Minibinder design against a Sediminispirochaeta histidine triad (HIT) protein

Target sequence: MDTKAVDQCIWCDRDEALEKVVREIASFPTGTLYLHRDQTHRGRCIFAYKEHLRKITELSREQYMALMGDIHTSVSAITKALSPDKVNILILGDSSEHMHIHLCPKYRDGKQWGVPFVVDEAKPLLLDDAALHILVDRMKEYI

Starting binder: QEEDYDEEYEELYNADGDEYIELYRYYSAENDRYYYYFELYFGEDGEILDPDDEDYDYYNEMFASDSEEEAKALAEFFLN

All structures and effects on binding described here were computed, and none has been tested by experiment.

The first step, F42L, had a positive predicted effect and became the current lead. F42, on the binder's third strand, had made no stable contact, and leucine only grazed target H72. The neighboring loop gained more: G43 and E44 formed backbone hydrogen bonds with H72, and E44 a salt bridge with target K80. The smaller side chain may have let this loop settle against the target.

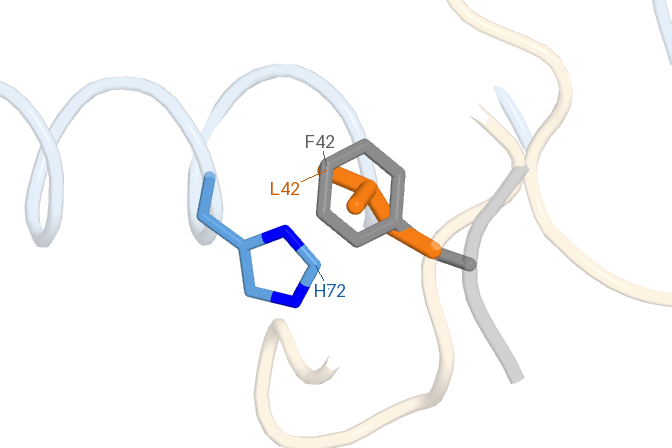
F42L beside target H72, with the old side chain gray, the new one orange and target residues blue. In every panel, a dashed line is a polar contact in that particular model; the discussion ignores those that don't recur across predictions.

R33Y+E61R+F78L underperformed the current lead in silico. Binder position 33 made no steady contact either way, and R61 on the fourth strand rested on target V75 and I89 as glutamate had. In the helix, L78 lost phenylalanine's contact with target M68, and the binder's E44 lost its salt bridge. Either loss could have mattered, as could burying arginine against nonpolar residues.

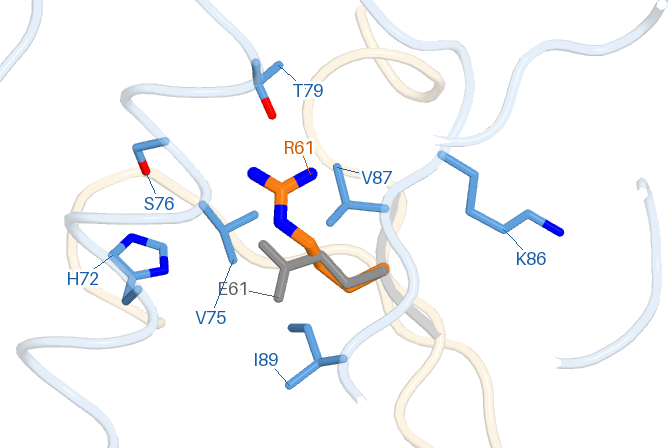
E61R with target V75, I89 and nearby residues.

Y35E+E39I+E70Y was predicted to be very harmful. No reliable binding pose emerged, so the new contacts were unknown. In the lead, Y35 had covered target L92, P116 and V118, E39 had paired with target K86, and E70 had hydrogen-bonded to the backbone of target I56. Placing a charge on the nonpolar patch while removing a salt bridge was a plausible cause.

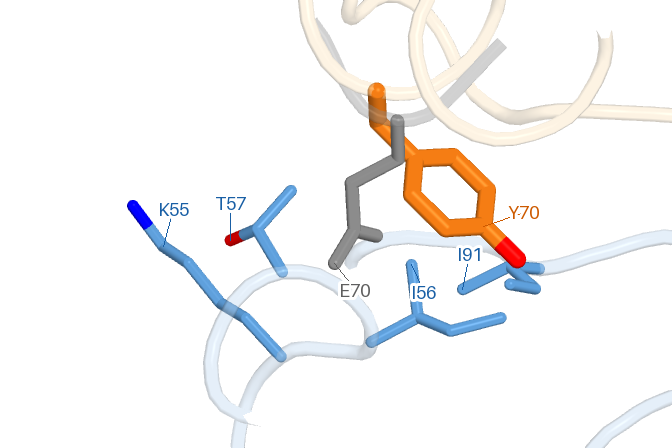
E70Y laid onto the lead's pose, with target K55, I56, T57 and I91.

For N31V+F63V+L74I, the predicted effect was negative. V31, in a binder loop, packed more fully on target V118. On the fourth strand, V63 kept target I89 but no longer reached M68, while I74 in the helix gave up M68 and its hydrogen bond to target Y64, packing on I56, Y64 and I91. Uncovering M68 may have outweighed the gains.

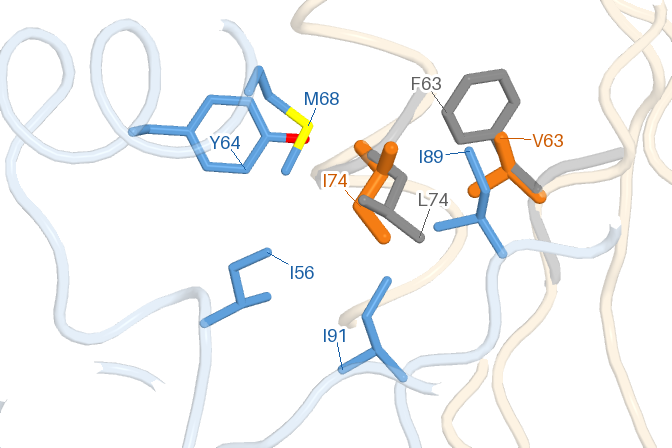
L74I and F63V with target I56, Y64, M68, I89 and I91.

E39Y+N60F+F63V underperformed badly in silico. Both new aromatic rings lay against target K86, but the salt bridge from binder position 39 was gone, as was the backbone pairing of position 60 with target V87. V63 again missed target M68, and the binder's G43 and E44 lost their bonds to the target. Nonpolar packing seemed a poor substitute for these polar links, though no mutation was isolated.

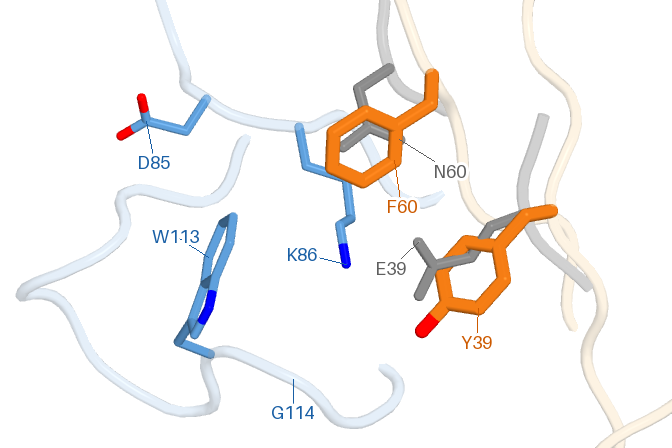
N60F and E39Y with target D85, K86, W113 and G114.

The next step, N31M+G43S+F63I, was predicted to be harmful. The binder's M31 packed on target V118, and S43 preserved the backbone bond to target H72. I63, like valine, touched target I89 but not M68. This hinted that the site preferred phenylalanine's reach, although position 63 was never changed alone.

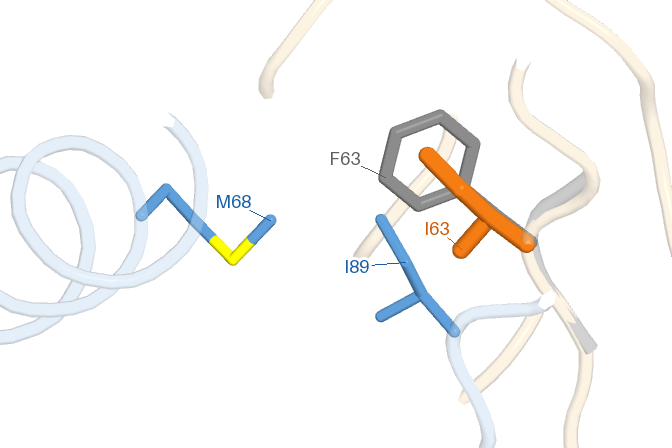
F63I with target M68 and I89.

R33K was predicted to be harmless but no better, so it was not kept. Neither side chain made a lasting contact from this spot on the binder's third strand, and the positive charge was conserved.

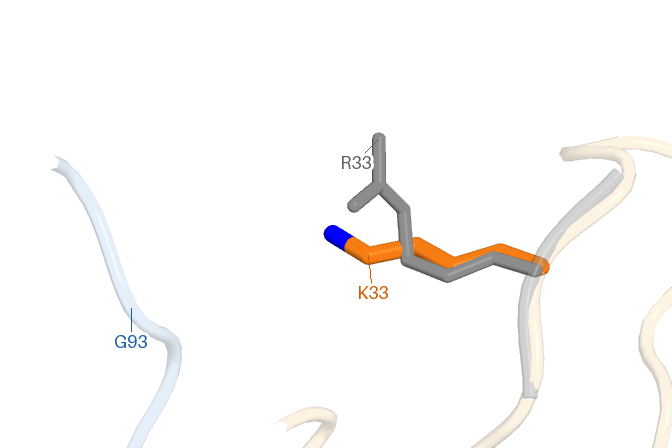
R33K near target G93.

Y37M+F63R+S65Y had a strongly negative predicted effect, and the complex could not be modeled with confidence. Previously, binder Y37 had rested on target P116, F63 on M68 and I89, and S65 had hydrogen-bonded to the backbone of I91. A charge in a nonpolar site and a bulky ring in place of serine could each have disrupted the pairing of binder and target strands.

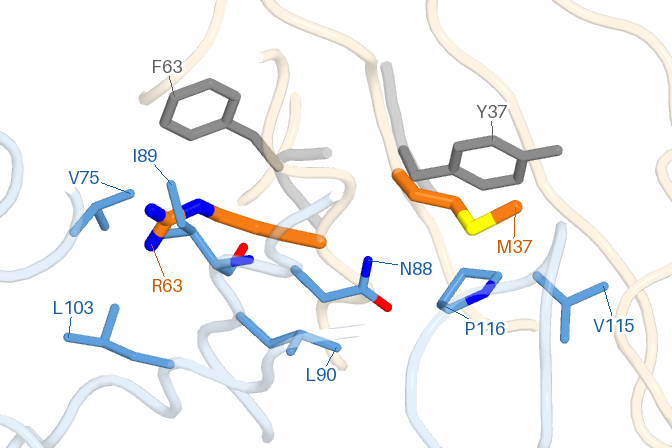
F63R and Y37M laid onto the lead's pose, with target residues including I89, L90 and P116.

F77E underperformed the current lead in silico. From the binder's helix, F77 had spanned Y64, M65 and M68 on a target helix. Glutamate retained only Y64, and neighboring binder F78 also let go of M68. A short, charged side chain was probably a poor cover for the two methionines.

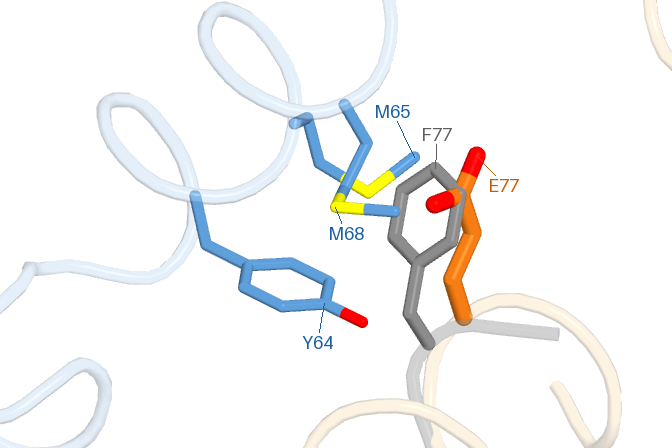
F77E with target Y64, M65 and M68.

Y35F+E61D+F77K was predicted to be very harmful. Binder F35 lost target L92, and the shorter D61 lost target V75. K77 kept all three of phenylalanine's partners, but brought a charge to their largely nonpolar surface. The modest contact losses did not explain so large a drop, and the cost of burying charges may have contributed.

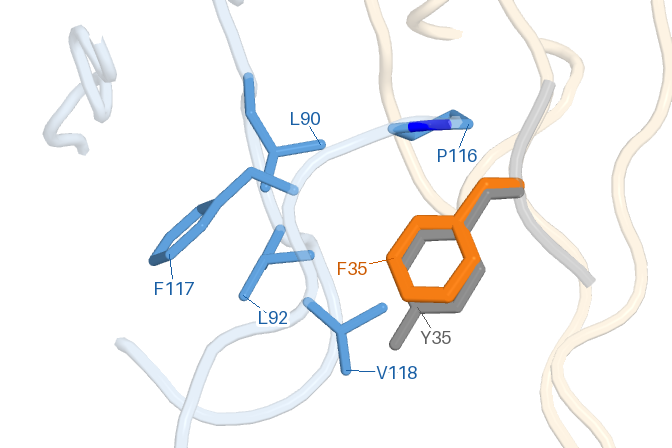
Y35F with target L90, L92, P116, F117 and V118.

The predicted effect of E69F was negative. Both side chains packed on target T57 from the binder's helix, but adjacent E70 lost its contact with target K55. Removing an acid near that lysine may have weakened a favorable attraction.

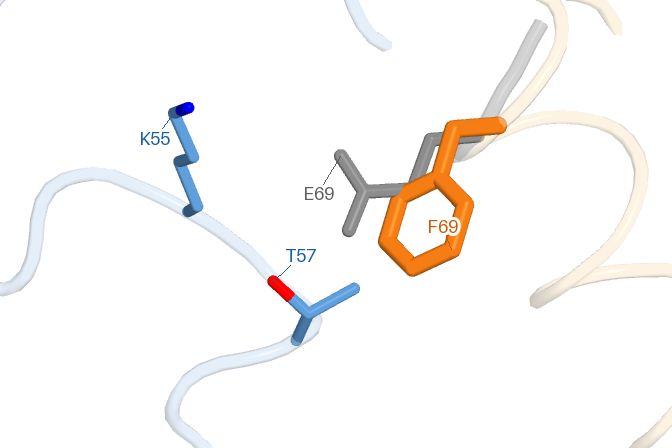
E69F with target K55 and T57.

L74M performed on a par with the current lead in silico and was not adopted. Methionine kept target I91, but lost leucine's contact with M68 and the backbone hydrogen bond to Y64. Those contacts from this helix position appeared to be dispensable.

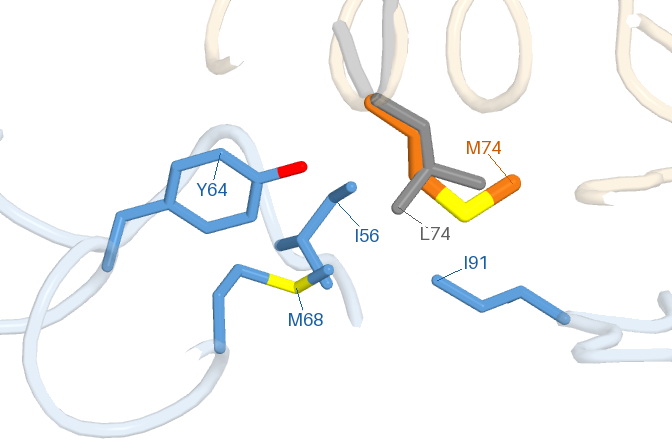
L74M with target I56, Y64, M68 and I91.

R33K+N60S+E70I had a neutral predicted effect, leaving the lead unchanged. Binder K33 now formed a salt bridge with target D94, and S60 kept the backbone pairing with V87. I70 traded target K55 and a hydrogen bond for nonpolar packing on I56 and I91. Gains and losses may have canceled. Binder F63 also slipped off target M68, so that contact alone was unlikely to explain the earlier results at position 63.

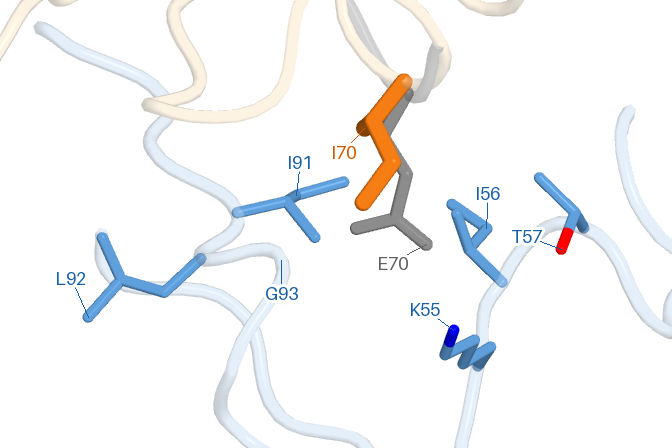
E70I with target K55, I56, T57, I91 and nearby residues.

E44K underperformed by a wide margin in silico. This binder loop residue kept its backbone bond to target H72 but lost the salt bridge to K80, and binder G43 and G46 lost their bonds to H72. The charge reversal probably turned attraction to K80 into repulsion and unsettled the loop.

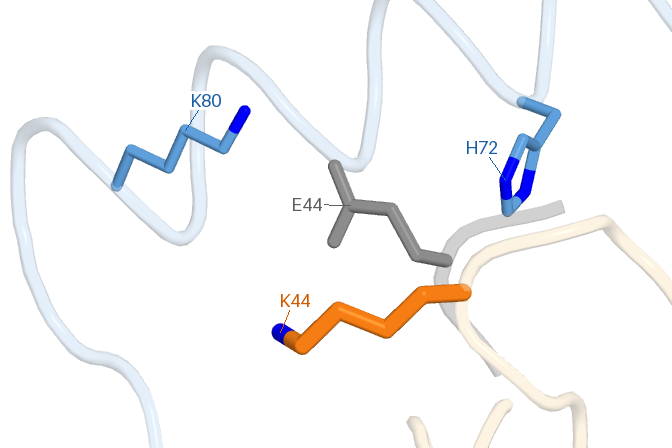
E44K with target H72 and K80.

D66Y was predicted to be harmful. In the loop before the binder's helix, aspartate had touched target L92 and hydrogen-bonded to the backbone of G93. Tyrosine packed on L92 and D94 without that bond, and binder A73 and L74 lost their bonds to target Y64. The small polar residue may have helped position the helix.

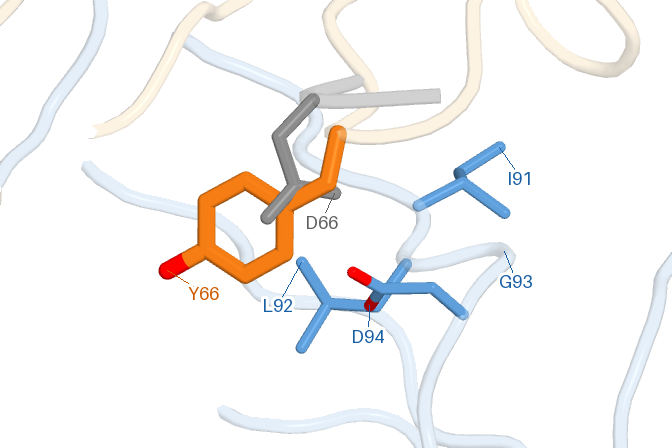
D66Y with target I91, L92, G93 and D94.

With Y26I, on the binder's second strand, the predicted effect was negative. Isoleucine touched target V115 and P116 just as tyrosine had, so the contacts offered no explanation. A flat ring may simply have suited the proline better.

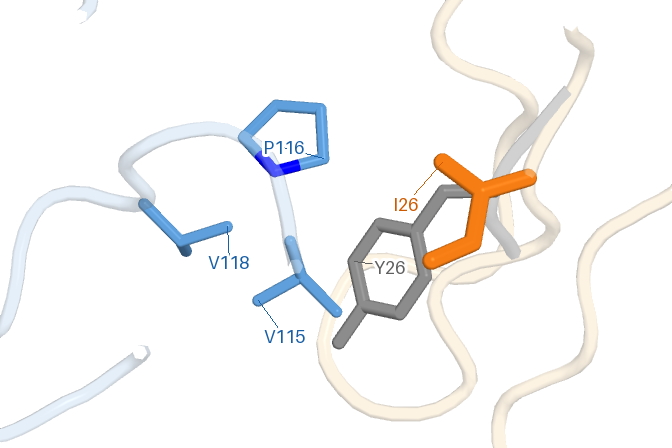
Y26I with target V115, P116 and V118.

Y41A+E61V+A73S outperformed the current lead in silico and replaced it. Binder position 41 had no steady contact before or after. V61 lost target V75 but kept I89, removing a charge from a nonpolar site, and S73 added a second hydrogen bond from the binder's helix to target Y64. Both changes made chemical sense, but the gain could not be assigned to any one mutation.

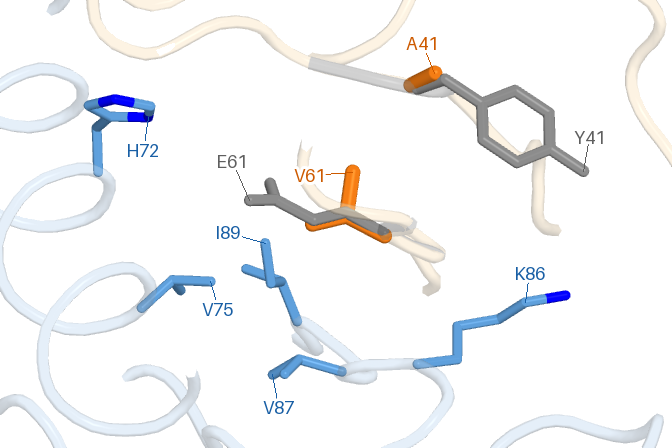
E61V and Y41A with target H72, V75, K86, V87 and I89.

M62Q was predicted to be harmful relative to this new lead. Glutamine preserved the backbone bonds from the binder's fourth strand to target V87 and I89 but lost V115, while binder A64 came away from target L90 and P116. New polar contacts elsewhere did not compensate, suggesting that this site wanted a nonpolar side chain.

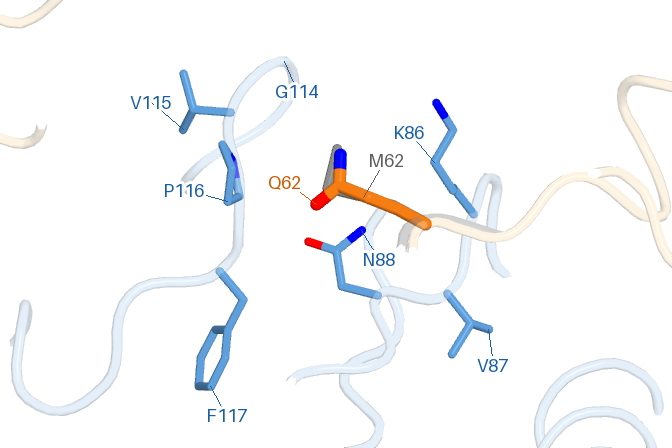
M62Q with target N88, V115, P116 and nearby residues.

E39D+E70I+L74I was predicted to be harmless, with no gain, and was not carried forward. Binder D39 packed less on target K86 but kept the salt bridge. I70 again lay on target I56 and I91, while I74 lost M68 and only brushed Y64 and I91. Keeping the acid and exchanging one set of packing contacts for another appeared to be tolerated.

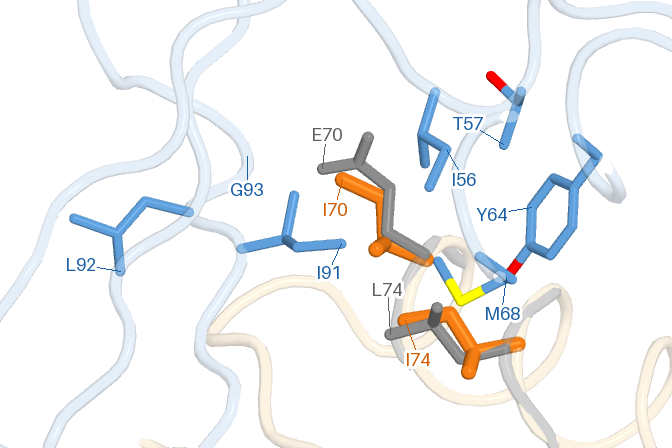
E70I and L74I with target I56, Y64, M68, I91 and nearby residues.

The best design carried Y41A+F42L+E61V+A73S. It far outperformed the starting binder in silico, and its interface was predicted with confidence.

Final binder: QEEDYDEEYEELYNADGDEYIELYRYYSAENDRYYYYFELALGEDGEILDPDDEDYDYYNVMFASDSEEEAKSLAEFFLN

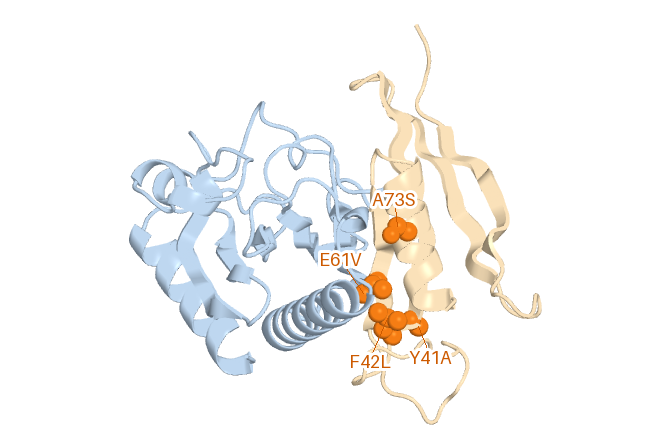
The final complex, with the target pale blue, the binder pale orange and side chains that differ from the start as orange spheres.

Overall, the predictions favored a binder strand whose residues 60, 62 and 64 paired with the backbone of target V87, I89 and I91, followed by small polar S65 and D66 bonding to the I91 and G93 backbones. Nonpolar cover was preferred on both sides of this strand. Binder Y26, Y35, Y37 and M62 covered the patch around target P116, while V61, F63, F77 and F78 covered target I89 and the helix bearing Y64, M65 and M68. Binder S73 supplied hydrogen bonding to Y64. The support was most direct for Y26, M62, D66 and F77, each of which was mutated alone.

At the rim, the models favored acids at binder positions 39, 44 and 69, near target K86, K80 and K55, although the E44 salt bridge did not persist in the final model. Leucine was preferred to phenylalanine at 42, beside the loop that bonded to target H72, and positions 33, 70 and 74 tolerated some substitutions. The predictions argued against a positive charge at 44, charged or polar replacements on the nonpolar patches, smaller side chains at 26 and probably 63, and bulky rings in place of the polar residues at 66 and 69.